Designing a minibinder against a ferredoxin subunit

The binder covers a surface of short strands and loops, where exposed hydrophobic side chains lie beside histidines and positively charged residues. The target is a non-heme iron oxygenase ferredoxin subunit from an Acidobacteriota bacterium. All structures and outcomes here come from computation, and none from measurement.

Target sequence: MPFVPALPLSALPEGERVGIRLGGHEIVLFRVDGRIHAFEDRCPHLGARLSEVGHVRAGTVICVLHCAKFDLETGRVLAIPAEEDLVRFATRVVGGTIEVELGD

Starting binder, 92 residues: SLRAQLAYNLAGLYHNAYAGDDDKFREIAREAKEFAKRLTDILTNPEEASKYSPEELEEIKKMRDQLRDSLDDAIDIFPQYKDEIEEILKEL

Co-folded model of the target and the binder:
Amino acid sequence: MPFVPALPLSALPEGERVGIRLGGHEIVLFRVDGRIHAFEDRCPHLGARLSEVGHVRAGTVICVLHCAKFDLETGRVLAIPAEEDLVRFATRVVGGTIEVELGD
Amino acid sequence: SLRAQLAYNLAGLYHNAYAGDDDKFREIAREAKEFAKRLTDILTNPEEASKYSPEELEEIKKMRDQLRDSLDDAIDIFPQYKDEIEEILKEL
Repeated sequence: MPFVPALPLSALPEGERVGIRLGGHEIVLFRVDGRIHAFEDRCPHLGARLSEVGHVRAGTVICVLHCAKFDLETGRVLAIPAEEDLVRFATRVVGGTIEVELGD
Repeated sequence: SLRAQLAYNLAGLYHNAYAGDDDKFREIAREAKEFAKRLTDILTNPEEASKYSPEELEEIKKMRDQLRDSLDDAIDIFPQYKDEIEEILKEL
């Protein structure tokens, strides 16, 4: 499936995050340094919603409940206690709308 | 093991800081401070270092670096616990 419209870019201010439901997926979007990063809205460690407890710092996504850390660009797990990567989705902005590639 | 202790200390600090449980946070912070002292002692005391292979010492150095980085992150996330977290960092 190609890119699907997700939400207006204006609805996600710089430095903010939002959880959305899109095409049967629960997705968290982060806007960092003008770029949109999309992941499944579920920390693989214990299932916390990253839209609620995800913190971005210095190119990493941190689940603040138990210090699970992932690379912002790739979703790769960086440190214990997490042992699985985040599921990442490609994004783009077209005509002021954030679009997400769901891969279904 | 040292890896298990690292995971326990970091998860406990973050969990209790997020929950705002000051008493539990301080309890884990005391444990984390002793763990930080142990890592530093292993890495800086030749008698202790001799008990480990070069590969083990490299892993211990990575654990110390992870502890330092995660505590720095914690100061940003939980500024209300900055003083307690800095006391742990002083041991690294």

The binder's first helix lies along target V64, L65, H66 and C67, reaching V53 at one end and I80 at the other. Its fourth helix faces target H55, R57, I62 and K69. Each step makes substitutions in the reference, the best design so far, which stays in place unless a variant improves on it.

1. Following R to P at position 3, D to E at 73, D to E at 76 and I to T at 77, the complex shows impaired predicted binding. In the reference, binder D73 forms salt bridges with target R57 and K69, D76 pairs with R57, and I77 rests on target H55, I62 and V64. R3 only grazes the target. The variant cannot be placed reliably, so its contacts are unknown, though threonine would offer less hydrophobic surface than isoleucine.

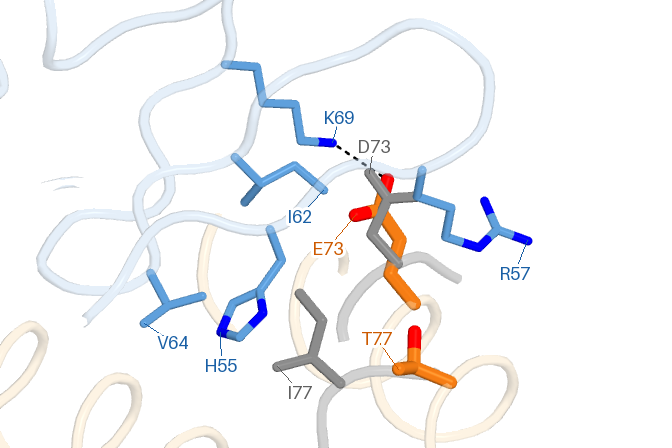
D to E at 73 and I to T at 77 near target H55, R57, I62, V64 and K69, with old side chains gray, new ones orange and target residues blue. Each close-up shows one of several predicted models, with close polar atoms joined by dashes; the description keeps to bonds found in a majority of the models.

2. The variant with S to T at position 70 and D to K at 73 is predicted to bind less well than the reference. Binder S70 and D73 both engage target K69, the serine through a hydrogen bond. The new arrangement is uncertain, but a lysine facing target R57 and K69 would plausibly turn attraction into repulsion.

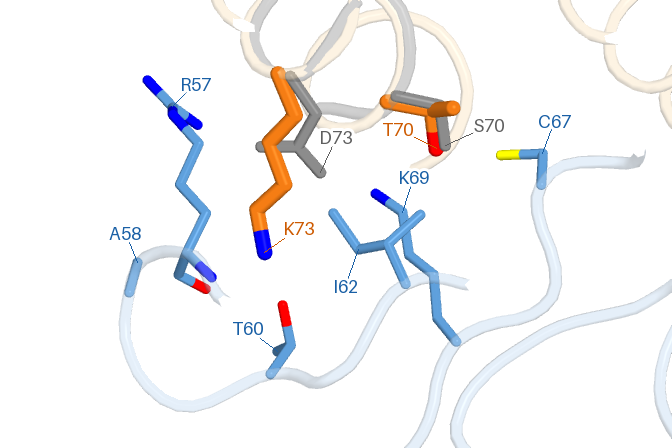
D to K at 73 and S to T at 70 near target R57 and K69, with the variant laid onto the earlier pose.

3. As a result of A to Q at position 11 and Y to F at 14, predicted affinity is gained. Binder Q11 keeps alanine's contact with target H66 and also reaches P81, although binder H15 stops packing against H66. F14 touches target V64, H66 and C67 just as tyrosine does, so the hydroxyl appears dispensable. Either substitution could explain the gain, and both enter the reference.

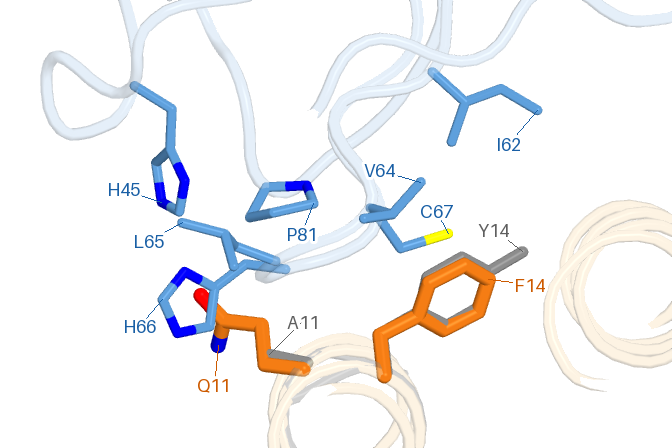
Y to F at 14 and A to Q at 11 beside target V64, H66, C67 and P81.

4. Following S to G at position 70 and D to N at 73, modelled binding is greatly impaired. No dependable pose emerges. Glycine lacks the hydroxyl that bonds to target K69 and tends to loosen helices, while asparagine lacks the charge that pairs with target R57 and K69. Both losses may matter.

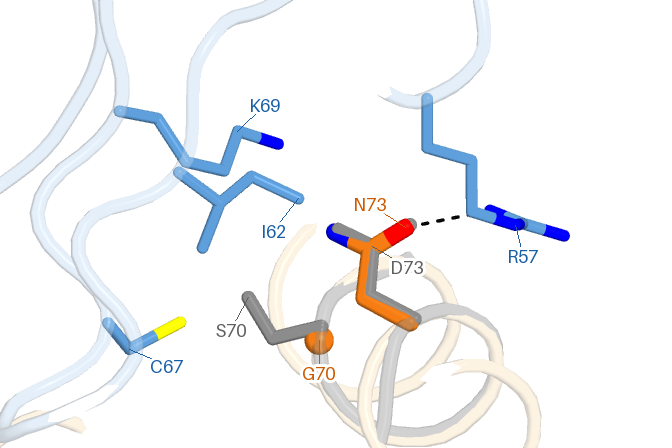
D to N at 73 and S to G at 70 facing target R57, I62 and K69.

5. Set against the reference, the variant with Q to G at position 11 and Y to V at 18 has inferior predicted binding. Binder Q11 covers target H66 and P81, and Y18 spreads over target V53, V64 and L65. The variant's placement is unresolved, but the smaller residues probably leave these surfaces exposed.

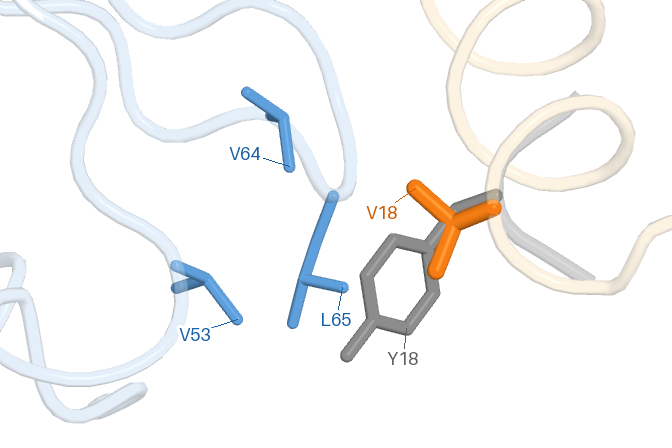
Y to V at 18 beside target V53, V64 and L65.

6. With F to W at position 14 and F to L at 78, predicted affinity is lost. Both binder phenylalanines touch target V64, F78 from the loop after the fourth helix. Tryptophan may be too bulky or leucine too short, and without a trustworthy pose the question stays open.

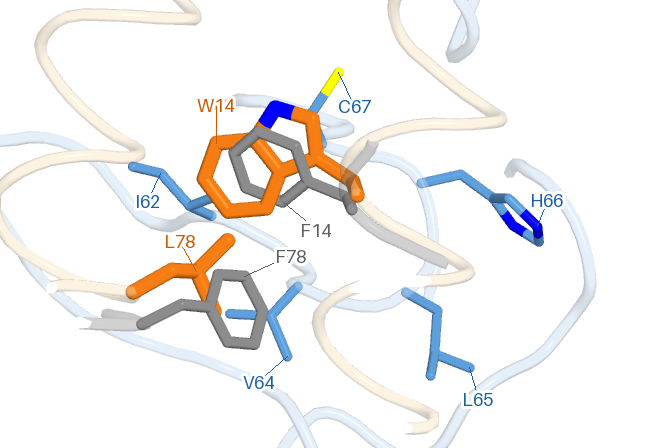
F to W at 14 and F to L at 78 around target V64, H66 and C67.

7. Following L to I at position 10 and I to M at 77, the complex is expected to bind much more weakly. Binder L10 only brushes target C67, whereas I77 sits on target H55, I62 and V64. The variant's position is uncertain. Both replacements are hydrophobic, which suggests that shape matters too.

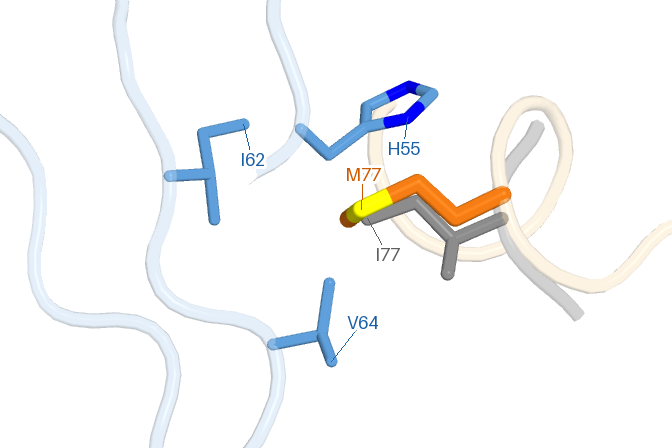
I to M at 77 against target H55, I62 and V64.

8. The variant with L to R at position 6, F to Y at 14, Y to H at 18 and D to E at 72 is far inferior in predicted binding. It has no well-defined pose. Binder L6 packs against target I80 and Y18 against target V53, V64 and L65, hydrophobic partners that probably suit arginine and histidine poorly. Tyrosine at 14 is accommodated in the starting design, and binder D72 hardly reaches target R57.

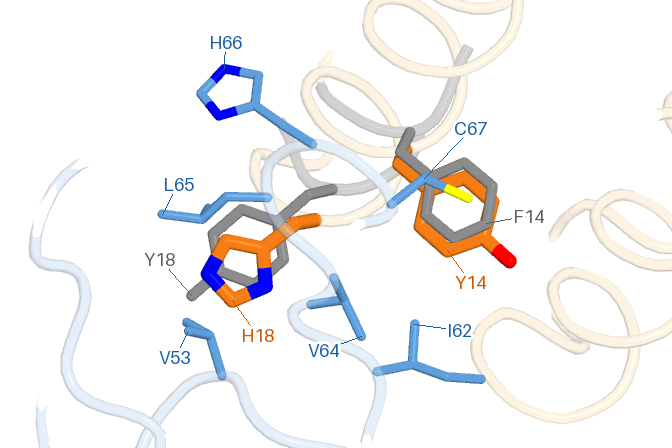
F to Y at 14 and Y to H at 18 along target V53, V64, L65, H66 and C67.

9. As a result of Q to D at position 11 and F to M at 14, computed affinity falls sharply. The model cannot settle on a placement. Methionine removes the flat ring lying on target V64, H66 and C67, and aspartate brings a charge to the site facing target H66 and P81. Either could be responsible.

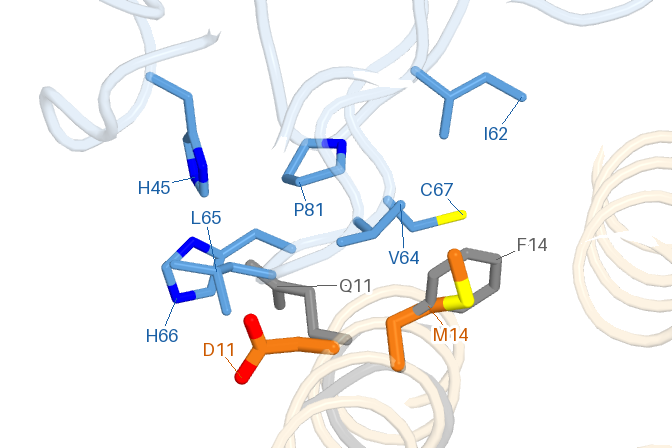
F to M at 14 and Q to D at 11 near target V64, H66, C67 and P81.

10. Following Q to T at position 11 and I to F at 77, the complex shows improved predicted binding. Binder F77 keeps target H55, I62 and V64 and adds R57, perhaps because a ring spans this patch well. T11 touches only target H66, but binder A7 and L10 now meet P81, and L10 settles on C67. Binder D73 loses target I62, and D76 its hydrogen bond to H55. The two substitutions go forward together.

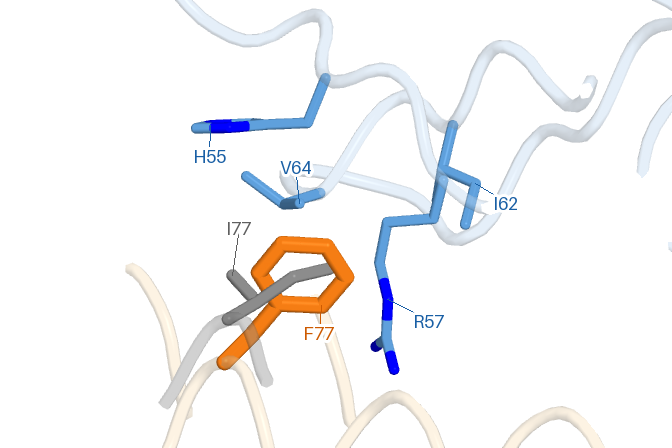
I to F at 77 beside target H55, R57, I62 and V64.

11. The variant with T to L at position 11 and D to Q at 69 is predicted to bind far less well than the reference. Its contacts cannot be assigned. Leucine may crowd target H66, where binder T11 fits, though size alone is an incomplete explanation because glutamine also fits. Binder D69 scarcely touches target K69, yet its charge could still help.

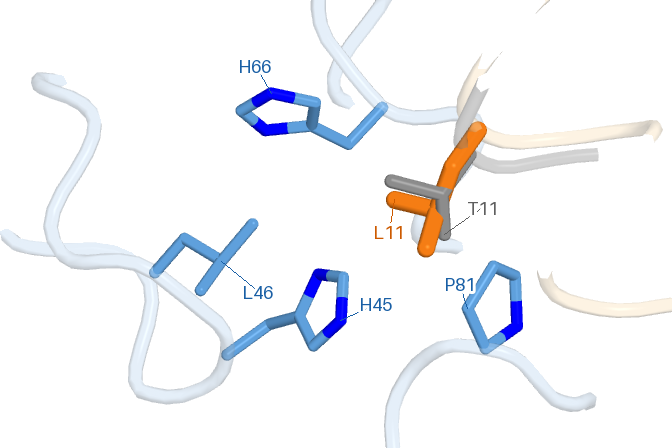
T to L at 11 near target H45, L46, H66 and P81.

12. As a result of N to L at position 9 and Q to N at 66, predicted affinity rises greatly. Neither residue at binder position 9 makes steady target contact. Binder N66 keeps the hydrogen bond to the backbone of target I80 but gives up A79, and binder H15 loses its hydrogen bond and packing with target H66. These contacts do not explain the gain. Both substitutions join the reference.

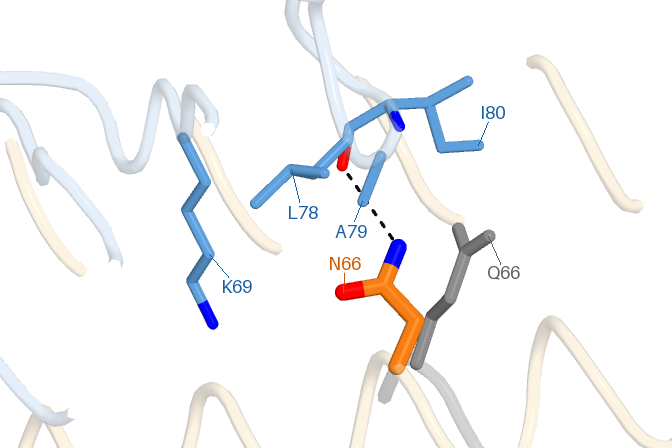
Q to N at 66 beside target A79 and I80.

13. Following L to V at position 6 and F to M at 14, modelled binding is severely impaired. The pose is indeterminate. Valine may fall short of target I80, which binder L6 reaches. Methionine at 14 again accompanies a large loss, suggesting that target V64, H66 and C67 prefer a ring.

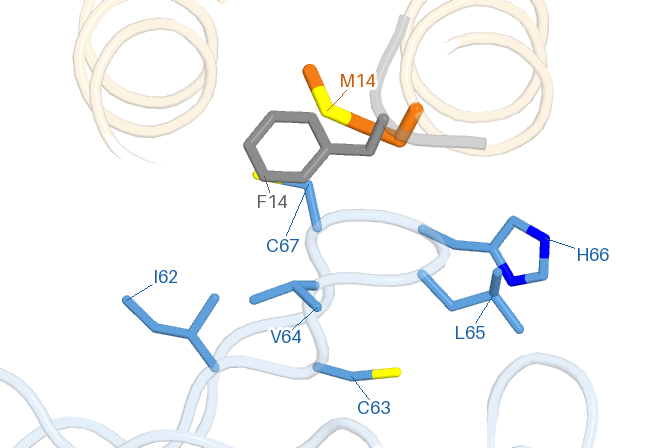
F to M at 14 over target V64, H66 and C67.

14. The variant with L to P at position 10, F to I at 14, N to H at 66 and S to E at 70 has far inferior predicted binding. No reliable complex emerges. Proline probably distorts the first helix where it meets target C67 and P81, and isoleucine removes the neighbouring ring. Hydrogen bonds to target I80 and K69 are also at risk.

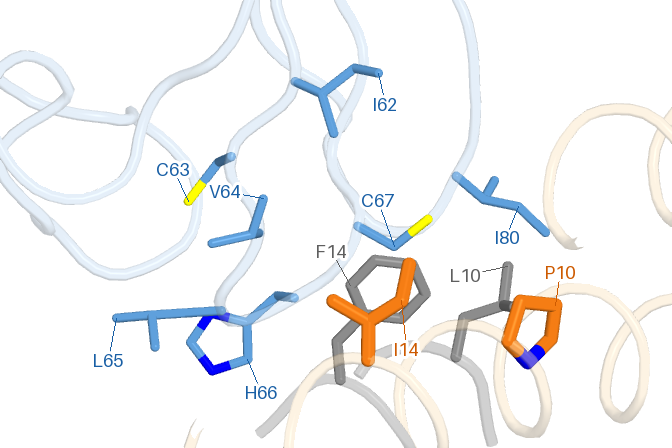
F to I at 14 and L to P at 10 near target V64, H66, C67 and I80.

15. With D to K at position 65 and D to E at 76, predicted affinity is essentially neither gained nor lost. Binder position 65 stays clear of steady contact. The longer E76 packs against target R57, which D76 now only skims, but this brings no evident benefit. Neither substitution is kept.

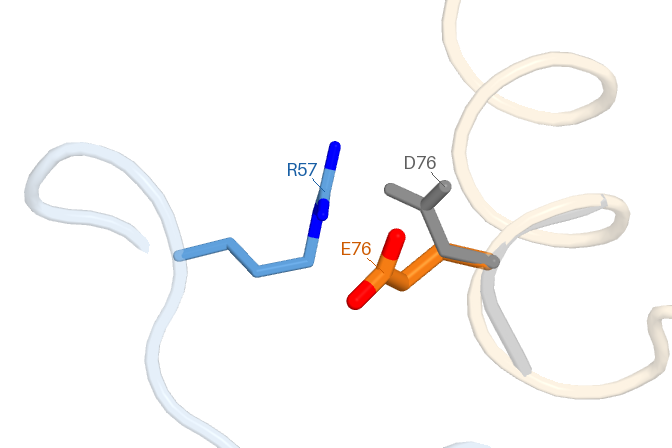
D to E at 76 next to target R57.

16. Following A to P at position 4, A to Y at 19, S to K at 50 and D to E at 76, predicted binding improves. Binder Y19 reaches target L65, which alanine does not, and E76 again meets target R57. P4 and K50 make no lasting target contact. Since E76 accompanies no gain in step 15, the added tyrosine packing is a plausible but unisolated cause. All four enter the reference.

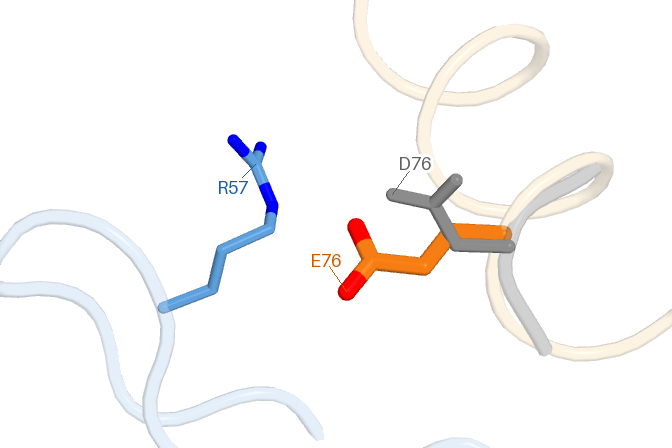
D to E at 76 alongside target R57.

17. Against the reference, the variant with L to M at position 6 and N to W at 66 is predicted to bind far more weakly. Binder M6 still touches target I80. W66 rests on target A79 but forfeits the hydrogen bond to the I80 backbone, a likely cost. Binder H15 regains its contacts with target H66, evidently without compensating.

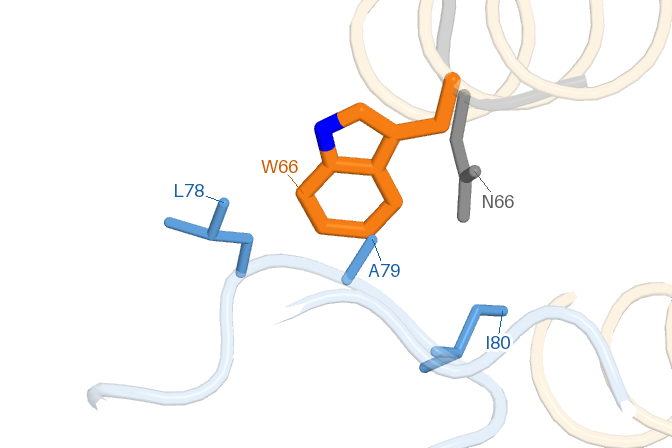
N to W at 66 beside target A79 and I80.

18. As a result of Y to E at position 18, D to E at 69, D to E at 73 and F to M at 78, much predicted affinity is lost. Binder E18 retains target L65 but loses V53 and V64, and M78 also lets go of V64. E73 picks up target I62 and keeps the K69 salt bridge, but drops that with R57. Binder position 69 remains marginal, and H15 recovers its contacts with target H66. Thinner hydrophobic cover and the missing salt bridge probably outweigh these additions.

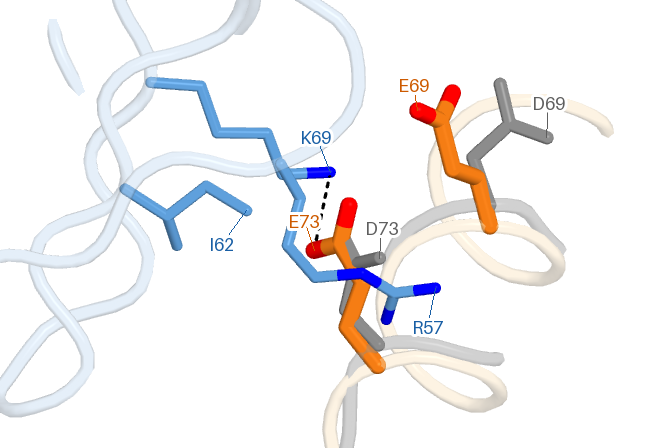
D to E at 73 and at 69 near target R57, I62 and K69.

The best design comes from step 16. Its modelled interface is confident, and its predicted binding is far better than that of the starting binder.

Final sequence: SLRPQLAYLLTGLFHNAYYGDDDKFREIAREAKEFAKRLTDILTNPEEAKKYSPEELEEIKKMRDNLRDSLDDAIEFFPQYKDEIEEILKEL

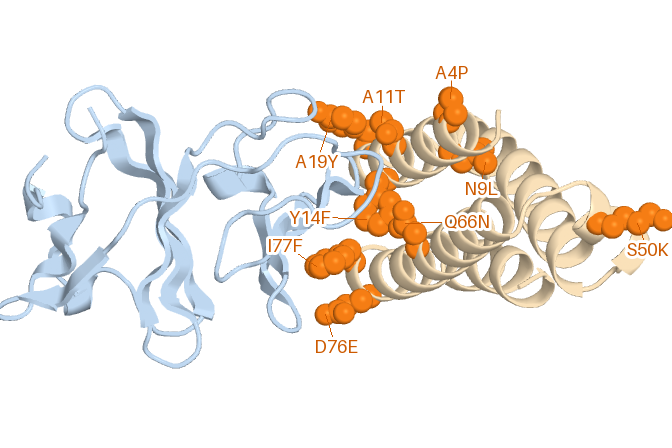
The final complex, with the target pale blue, the binder pale orange and side chains that differ from the start as orange spheres.

The predictions favor a binder that surrounds target V64 with aromatic rings: F14, Y18, F77 and F78, with Y19 extending the cover to target L65. Leucines at binder positions 6 and 10 suit target I80, C67 and P81, while threonine or glutamine at 11 fits against target H66. Binder H15 supplies a backbone hydrogen bond to target L65.

On the polar side, they favor binder D73 bridging target R57 and K69, S70 bonding to K69, and an amide at binder position 66, asparagine in the best design, for the backbone of target I80. Either acid serves at 76. Substitutions always come in groups here, so individual preferences remain inferences. With that caution, the predictions argue against replacing D73, putting tryptophan or a non-aromatic residue at 14, placing small or charged residues at 18, and trading the hydrogen bond at binder position 66 for bulk.